# Shaping a nanobody interface on a DUF2249 protein

The target was a bacterial DUF2249 domain-containing protein, possibly represented here by just one domain.

Target sequence: MILDNRGLEPPQPMMRTLAALETLKDGETLTIINDRRPMFLYEQLDELGYSYETAERNDGSFQITITKG

Starting nanobody: EVQLVESGGGLVQPGGSLRLSCAASGFSIETSVMSWVRQAPGKGLEWIGRILFLGHVKYNPSLKSLVTISRDNSKNTLYLQMNSLRAEDTATYYCAKHDLYYDDPSGDVAAIEYWGQGTTVTVSS

Computed backbone of the complex, before any changes:
Amino acid sequence: MILDNRGLEPPQPMMRTLAALETLKDGETLTIINDRRPMFLYEQLDELGYSYETAERNDGSFQITITKG
Amino acid sequence: EVQLVESGGGLVQPGGSLRLSCAASGFSIETSVMSWVRQAPGKGLEWIGRILFLGHVKYNPSLKSLVTISRDNSKNTLYLQMNSLRAEDTATYYCAKHDLYYDDPSGDVAAIEYWGQGTTVTVSS
């Protein structure tokens, strides 16, 4: 599942991401694209027990791949 | 206009308890990341903890046993409960709102965009 958060103002990227995570089943991934590194999302993911990987895209945005479990 | 107003400070005896409040306006604390920070006289800032979107709280490990951060979303108010207070807890206590546009990977007090005026707690006999 891919969620494109570019162009959105806080708190919309966070709210959309957390809502999408609620629908995620074990072994599924959520990929988000954000204008900035979502530093407080990382803290929230740590508390929820998700793993994540961040990559910078050629346009300067960030792709974060989130895995449950 | 964003405003943060702390209250509940004052003089308290050692071993006592105190609950600080931070009334927020101009934004919703439910969809924000908020921190408590303190500064003892002549010392630097010390981060106490922060509350995240889903209500989880990350604490400074050295203070975790002494404090509890909570919020009441219906009152748009953040709280700091302090127990077993000691003279070294004497400080000005600040409520703070983090900037969610922040992308610097470092710091416990990083990306604070709004500070309250502070409320002073004095722990003394």
């Amino acid at each position: 599942m891919i969620l494109d958060n570019r162009g959105l103002e806080p708190p919309q990227p966070m709210m959309r991401t957390l809502a999408a995570l609620e629908t995620l089943k074990d072994g599924e991934t959520l990929t988000i694209i954000n204008d900035r590194r979502p530093m407080f999302l990382y803290e929230q993911l740590d508390e929820l027990g998700y793993s994540y990987e961040t990559a910078e895209r050629n346009d300067g945005s960030f792709q974060i791949t989130i895995t449950k479990g | 206009e964003v405003q943060l107003v702390e209250s509940g400070g004052g003089l308290v005896q050692p071993g006592g308890s105190l609950r600080l409040s931070c009334a927020a306006s101009g934004f919703s604390i439910e969809t924000s990341v908020m921190s408590w920070v303190r500064q003892a006289p002549g010392k630097g800032l010390e981060w106490i903890g922060r509350i995240l979107f889903l209500g989880h709280v990350k604490y400074n490990p050295s203070l975790k046993s002494l404090v509890t951060i909570s919020r009441d979303n219906s009152k748009n108010t953040l709280y700091l409960q302090m127990n077993s207070l000691r003279a070294e807890d004497t400080a000005t206590y600040y409520c703070a709102k983090h900037d969610l546009y922040y992308d610097d990977p470092s710091g416990d007090v990083a990306a604070i965009e709004y500070w309250g005026q502070g409320t002073t707690v004095t722990v003394s006999s």

The site on the target combined hydrophobic helix residues (Met14, Met15, Leu18, Met39, Phe40, Leu48), a polar helical stretch (Glu43, Gln44, Glu47), and loops bearing Glu9, Pro10, Pro11, Arg36 and Arg37. The nanobody met it with its binding loops, CDR1, CDR2 and CDR3.

All complexes were modelled, and every binding outcome was a prediction drawn from them rather than a measurement. Mutations were always made in the nanobody, on the current lead, meaning the best design so far. Numbering ran sequentially along each chain, without an antibody scheme.

## Around target Phe40 and the neighbouring loops

The first design combined p.Val33Tyr, p.His56Trp and p.Tyr102Phe, and it underperformed the starting nanobody in silico. Val33 had rested against target Phe40 and Tyr102 against target Met39, while His56 had hydrogen-bonded to target Gln44 and touched Glu47. The mutant could not be placed reliably, so crowding by the larger rings at 33 and 56 was only a possible explanation.

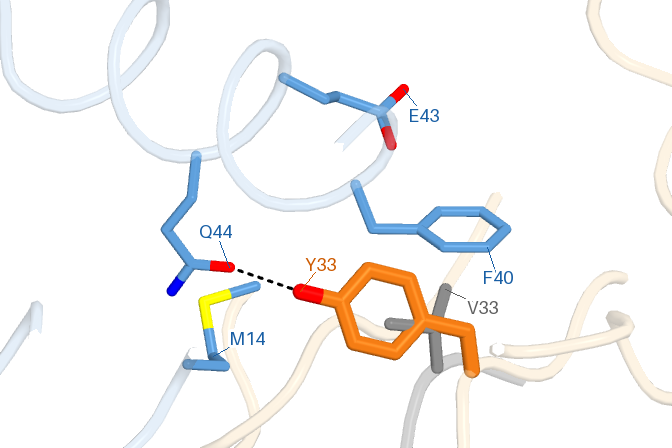
Nanobody p.Val33Tyr, with the old side chain in gray, the new one in orange, and target Met14, Phe40, Glu43 and Gln44 in blue. Each close-up shows one of several predicted models, with close polar atoms joined by dashes; some don't hold up in repeat predictions, and the text doesn't count them.

With p.Leu52Ile, p.Leu100Ile and p.Asp104Glu, predicted affinity decreased. Leu52 had lain against target Glu43 and Gln44, and Leu100 against target Pro10, Pro11 and Phe40, while Asp104 had grazed target Met39. No dependable pose emerged. Since these mutations preserved chemical character, side-chain shape may have mattered.

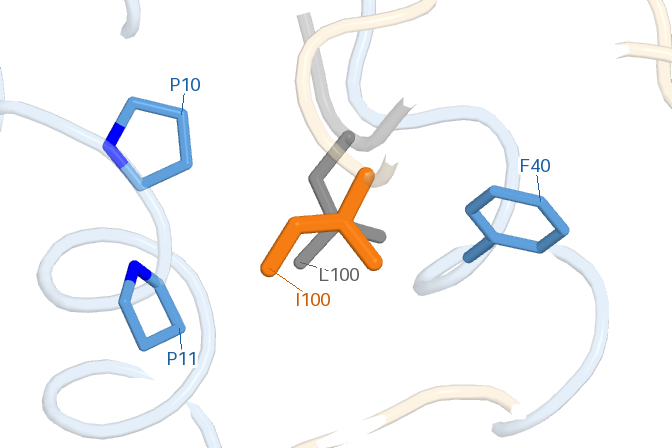
Mutation p.Leu100Ile beside target Pro10, Pro11 and Phe40.

A design carrying p.His98Thr, p.Tyr101Gln and p.Asp103Trp was predicted to bind more weakly. His98 had contacted target Phe40, Tyr101 target Glu9, Pro10 and Arg36, and Asp103 target Arg36 and Arg37. The new arrangement was uncertain, and no single mutation could be blamed.

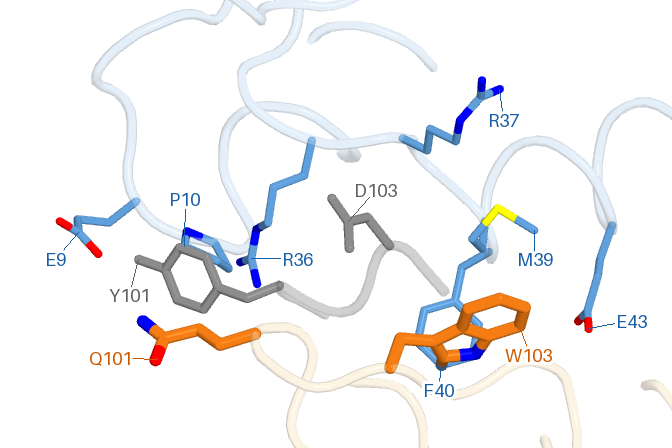
Mutations p.Tyr101Gln and p.Asp103Trp with target Glu9, Pro10, Arg36 and Arg37.

The single mutation p.Gly107Ile improved the modelled interface. Gly107 had made no lasting contact, whereas isoleucine reached target Met39, Phe40 and Glu43. Its hydrocarbon side chain probably covered nonpolar surface that glycine could not. This design became the current lead.

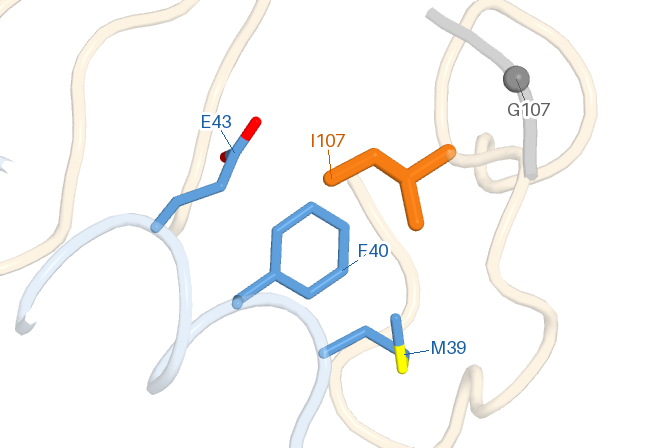
Mutation p.Gly107Ile beside target Met39, Phe40 and Glu43.

## The target's Gln44 helix and Arg36 loop

Together, p.Thr31Tyr, p.Leu52Asn and p.Asp99Ile decreased predicted affinity sharply. Thr31 had touched target Pro11, Leu52 had covered target Glu43 and Gln44, and Asp99 had brushed target Phe40. No trustworthy complex was obtained. Even polar side chains offer carbon stems for packing, which leucine may have used better than asparagine.

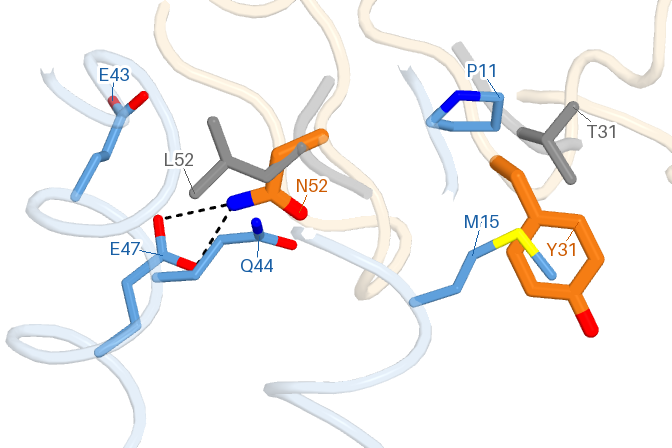
Mutations p.Leu52Asn and p.Thr31Tyr with target Pro11, Met15, Glu43 and Gln44.

On its own, p.Tyr101Arg underperformed the current lead in silico. Tyrosine had leaned on target Pro10 and Arg36; arginine kept the former contact but met the latter through a backbone hydrogen bond. Elsewhere, nanobody Phe53 lost its backbone hydrogen bond to target Gln44, and nanobody Ile107 and Ala111 left target Phe40. These losses plausibly outweighed the new bond.

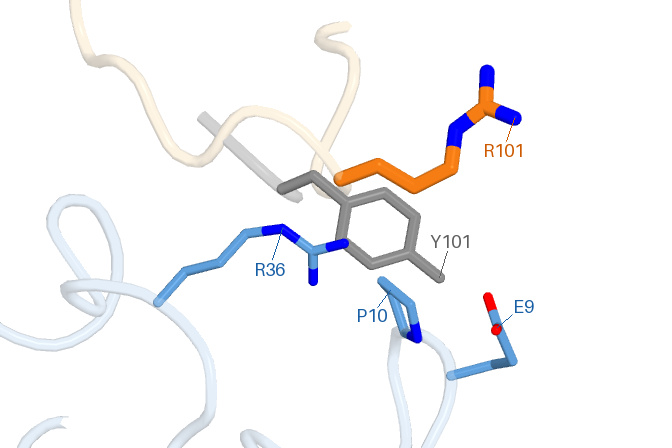
Mutation p.Tyr101Arg near target Glu9, Pro10 and Arg36.

The modelled interface deteriorated greatly with p.Leu52Phe, p.Tyr101Gly and p.Asp103Tyr. The replaced residues had engaged the target at Glu43 and Gln44, at Pro10 and Arg36, and at Arg36 and Arg37, respectively. The pose was unresolved, but glycine removed a packing side chain and may also have loosened CDR3.

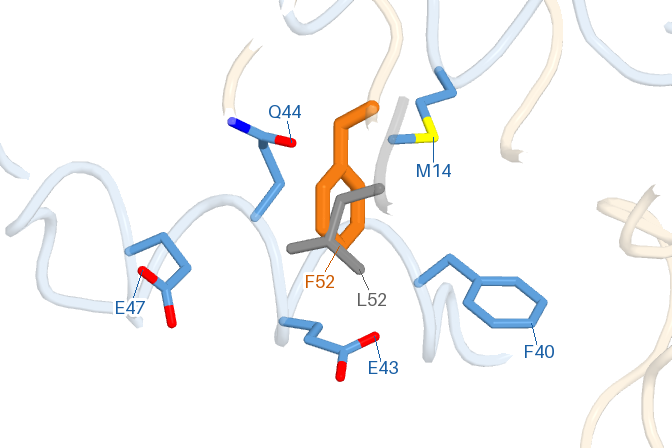
Mutation p.Leu52Phe beside target Phe40, Glu43, Gln44 and Glu47.

The design with p.Leu52Lys, p.Leu54Asn and p.Pro105Leu was predicted to bind much more weakly. Besides removing Leu52, it replaced Leu54, which had nestled against target Leu18, Gln44 and Leu48 with a backbone hydrogen bond to that glutamine. Pro105 had only skimmed target Met39. Without a credible pose, lost hydrophobic packing remained an inference, though placing lysine near the target's glutamates did not rescue the combination.

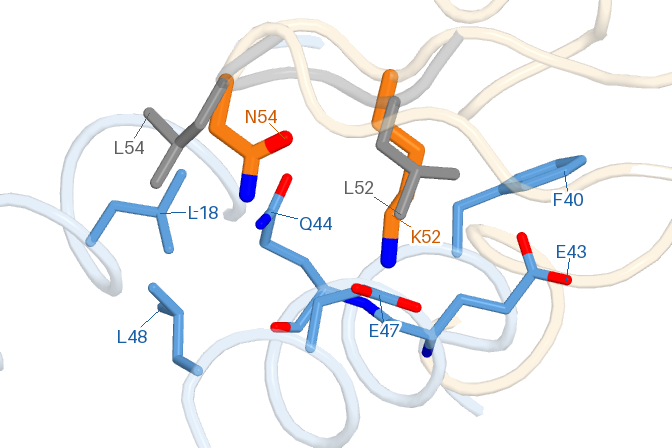
Mutations p.Leu54Asn and p.Leu52Lys, laid onto the earlier pose, with target Leu18, Glu43, Gln44 and Leu48.

Combining p.Val33Ile, p.His98Ile and p.Asp99Leu caused a large decrease in predicted affinity. Val33 and His98 had both pressed against target Phe40, with Asp99 at its fringe. The new contacts could not be established, but simply adding hydrophobic residues around this ring was evidently not enough.

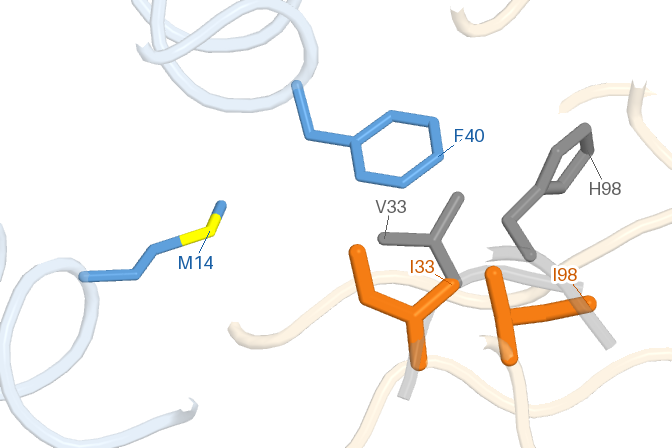
Mutations p.Val33Ile and p.His98Ile with target Met14 and Phe40.

A design joining p.Tyr101Arg, p.Asp103Ser and p.Asp104Leu far outperformed the current lead in silico. Arg101 lay against target Pro10 and Arg36, as tyrosine had. Ser103 retained target Arg37 but gave up Arg36, and Leu104, like aspartate, scarcely reached target Met39. These contacts did not explain the gain. Because p.Tyr101Arg alone had underperformed, the benefit apparently required replacing one or both aspartates, perhaps through altered loop shape or charge. All three mutations were carried forward.

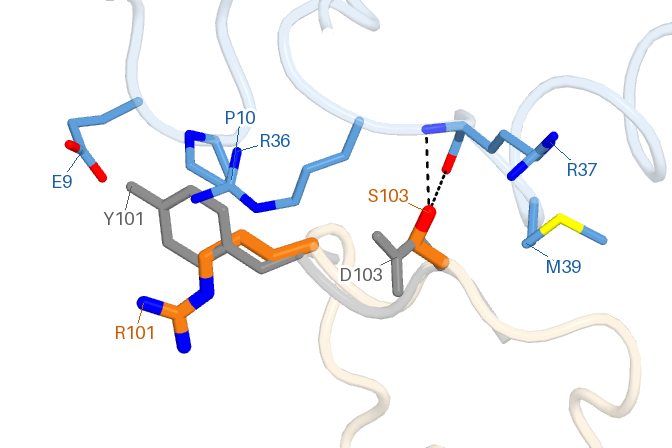
Mutations p.Tyr101Arg and p.Asp103Ser with target Glu9, Pro10, Arg36 and Arg37.

After p.Leu52Phe, p.Ser103Trp and p.Ile112Met, the modelled interface deteriorated severely. Leu52 had spanned target Glu43, Gln44 and Glu47, Ser103 had touched target Arg37, and Ile112 had lacked a steady partner. No reliable placement was found. The bulky rings may have fitted poorly, consistent with earlier designs bearing aromatics at 52 or 103.

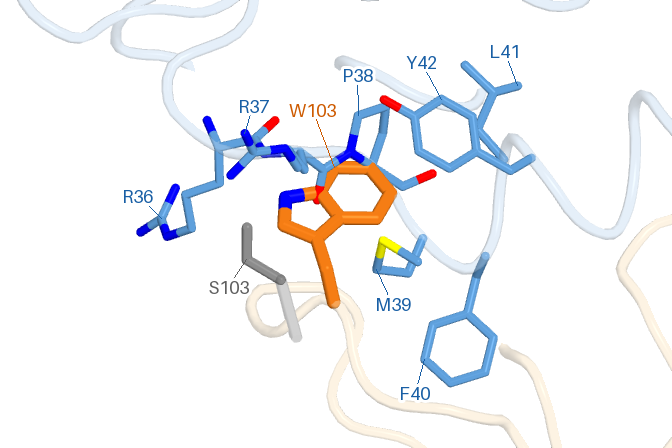
Mutation p.Ser103Trp, superimposed on the earlier pose, with target Arg36, Arg37, Pro38 and Met39.

Predicted affinity fell steeply with p.Thr31Leu, p.Leu52Asp and p.Leu100Ile. Thr31 had contacted target Pro11 and Met15, and Leu100 had bridged target Pro10, Pro11 and Phe40. The new geometry was uncertain, although Asp52 may have been repelled by target Glu43 and Glu47, where leucine had rested.

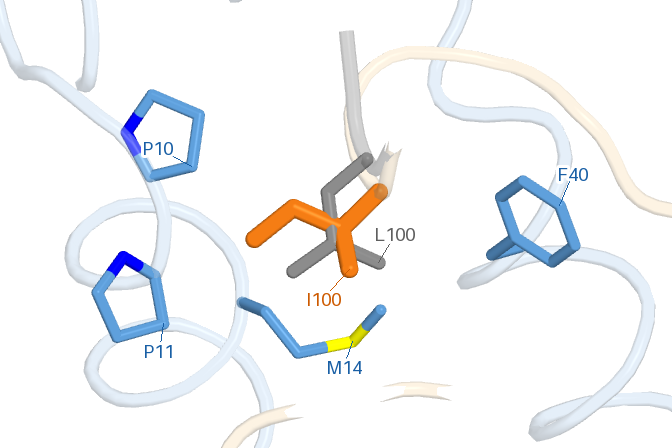
Mutation p.Leu100Ile, laid onto the earlier pose, with target Pro10, Pro11, Met14 and Phe40.

## Along CDR3 and CDR2

The design with p.Val109Leu, p.Ala110Gly and p.Ala111Gly was predicted to bind more tightly. Position 109 had no stable contact before or after. Gly110 newly grazed target Phe40, while Gly111 gave up alanine's contact with that ring. Elsewhere, nanobody Tyr102 gained packing against target Phe40, and nanobody Lys58 lost its salt bridge to target Glu43. The loop may have settled differently, though no mutation was tested separately. This design became the current lead.

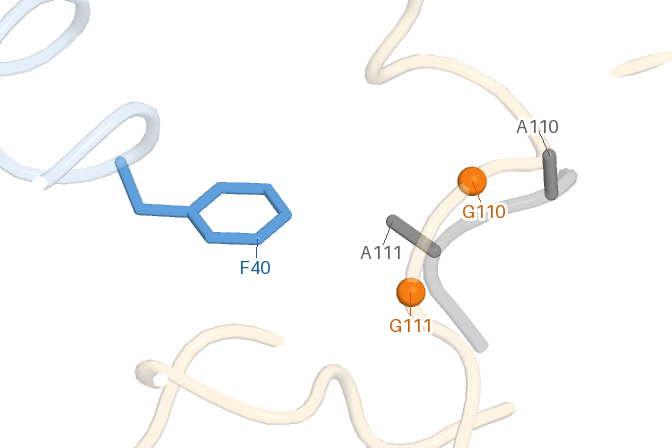
Mutations p.Ala111Gly and p.Ala110Gly near target Phe40.

Alone, p.Leu54Pro underperformed by a wide margin in silico. Leucine's packing against target Leu18, Gln44 and Leu48 and its backbone hydrogen bond gave way to a faint touch on Gln44. Nanobody Leu52 and His56 also lost target Glu47, and nanobody Tyr102 lost target Phe40, although nanobody Lys58 gained contact with target Glu43. Proline's short reach and constrained backbone probably disturbed how CDR2 sat.

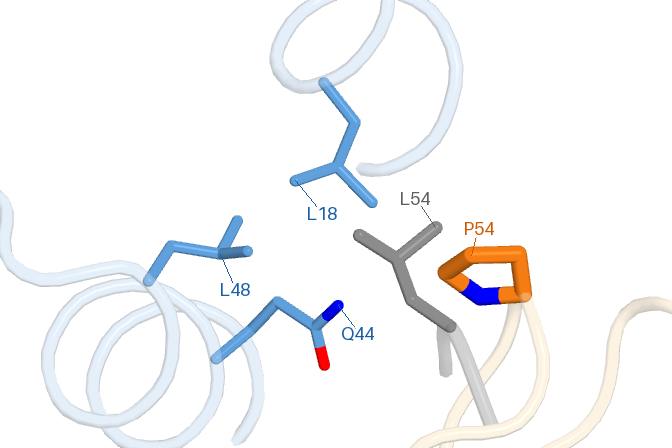
Mutation p.Leu54Pro beside target Leu18, Gln44 and Leu48.

With p.Lys58Ser, predicted affinity decreased. Serine hydrogen-bonded to target Glu43, which lysine had only brushed. However, nanobody Leu52, Phe53 and Leu54 lost contact with target Glu47, Met15 and Leu18, respectively. The new bond seemed to come at the cost of broader CDR2 packing.

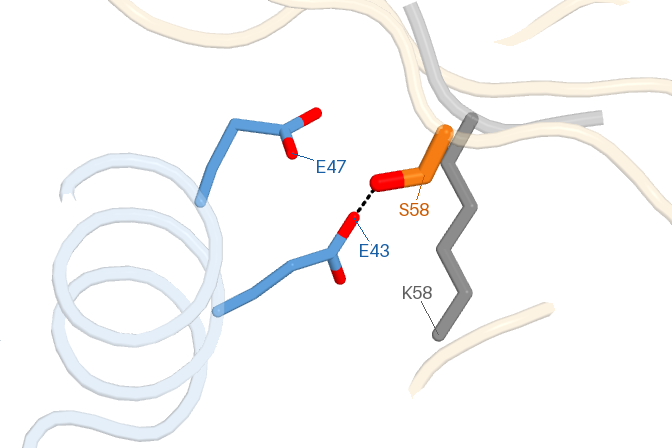
Mutation p.Lys58Ser near target Glu43 and Glu47.

The mutation p.Leu104Lys left predicted affinity essentially unchanged and was not kept. Both side chains only skimmed target Met39, suggesting that this peripheral position did not need to be hydrophobic.

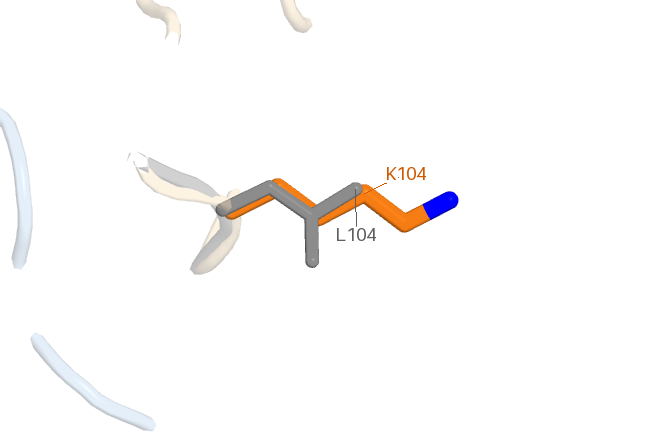
Mutation p.Leu104Lys, with no target residue close enough to be drawn.

## The interface as a whole

The best design carried p.Tyr101Arg, p.Asp103Ser, p.Asp104Leu, p.Gly107Ile, p.Val109Leu, p.Ala110Gly and p.Ala111Gly. Its interface was confidently modelled, and it was predicted to bind far more tightly than the starting nanobody.

Final sequence: EVQLVESGGGLVQPGGSLRLSCAASGFSIETSVMSWVRQAPGKGLEWIGRILFLGHVKYNPSLKSLVTISRDNSKNTLYLQMNSLRAEDTATYYCAKHDLRYSLPSIDLGGIEYWGQGTTVTVSS

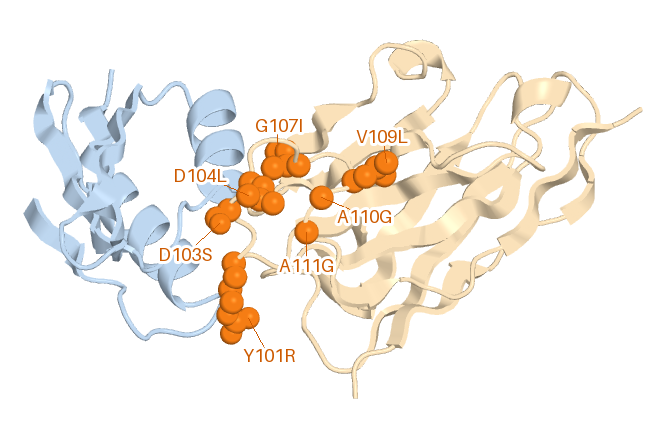
The whole final complex, with the target in pale blue, the nanobody in pale orange, and side chains differing from the start as orange spheres.

The predictions favored a nanobody that surrounded target Phe40 with aliphatic side chains (Val33, Leu100, Ile107), rings (His98, Tyr102) and Arg50, which also formed a salt bridge to target Glu43. In CDR2, they favored leucine at 52 along the target's polar stretch, hydrophobic Phe53 and Leu54 by target Leu18, and hydrogen bonds to target Gln44 through the backbone and His56. At the target's loops, small Thr31 and Ser103 met target Pro11 and Arg37, respectively, while Arg101 ultimately paired with target Glu9. That arginine was favored only alongside replacement of the aspartates at 103 and 104, and the glycines at 110 and 111 were tested only with Leu109.

The predictions argued against proline at 54 and against trading packing for an isolated hydrogen bond. Designs that replaced Leu52, altered Val33, His98 or Leu100, or put a large aromatic at 103 also underperformed in silico, although those mutations always came with others.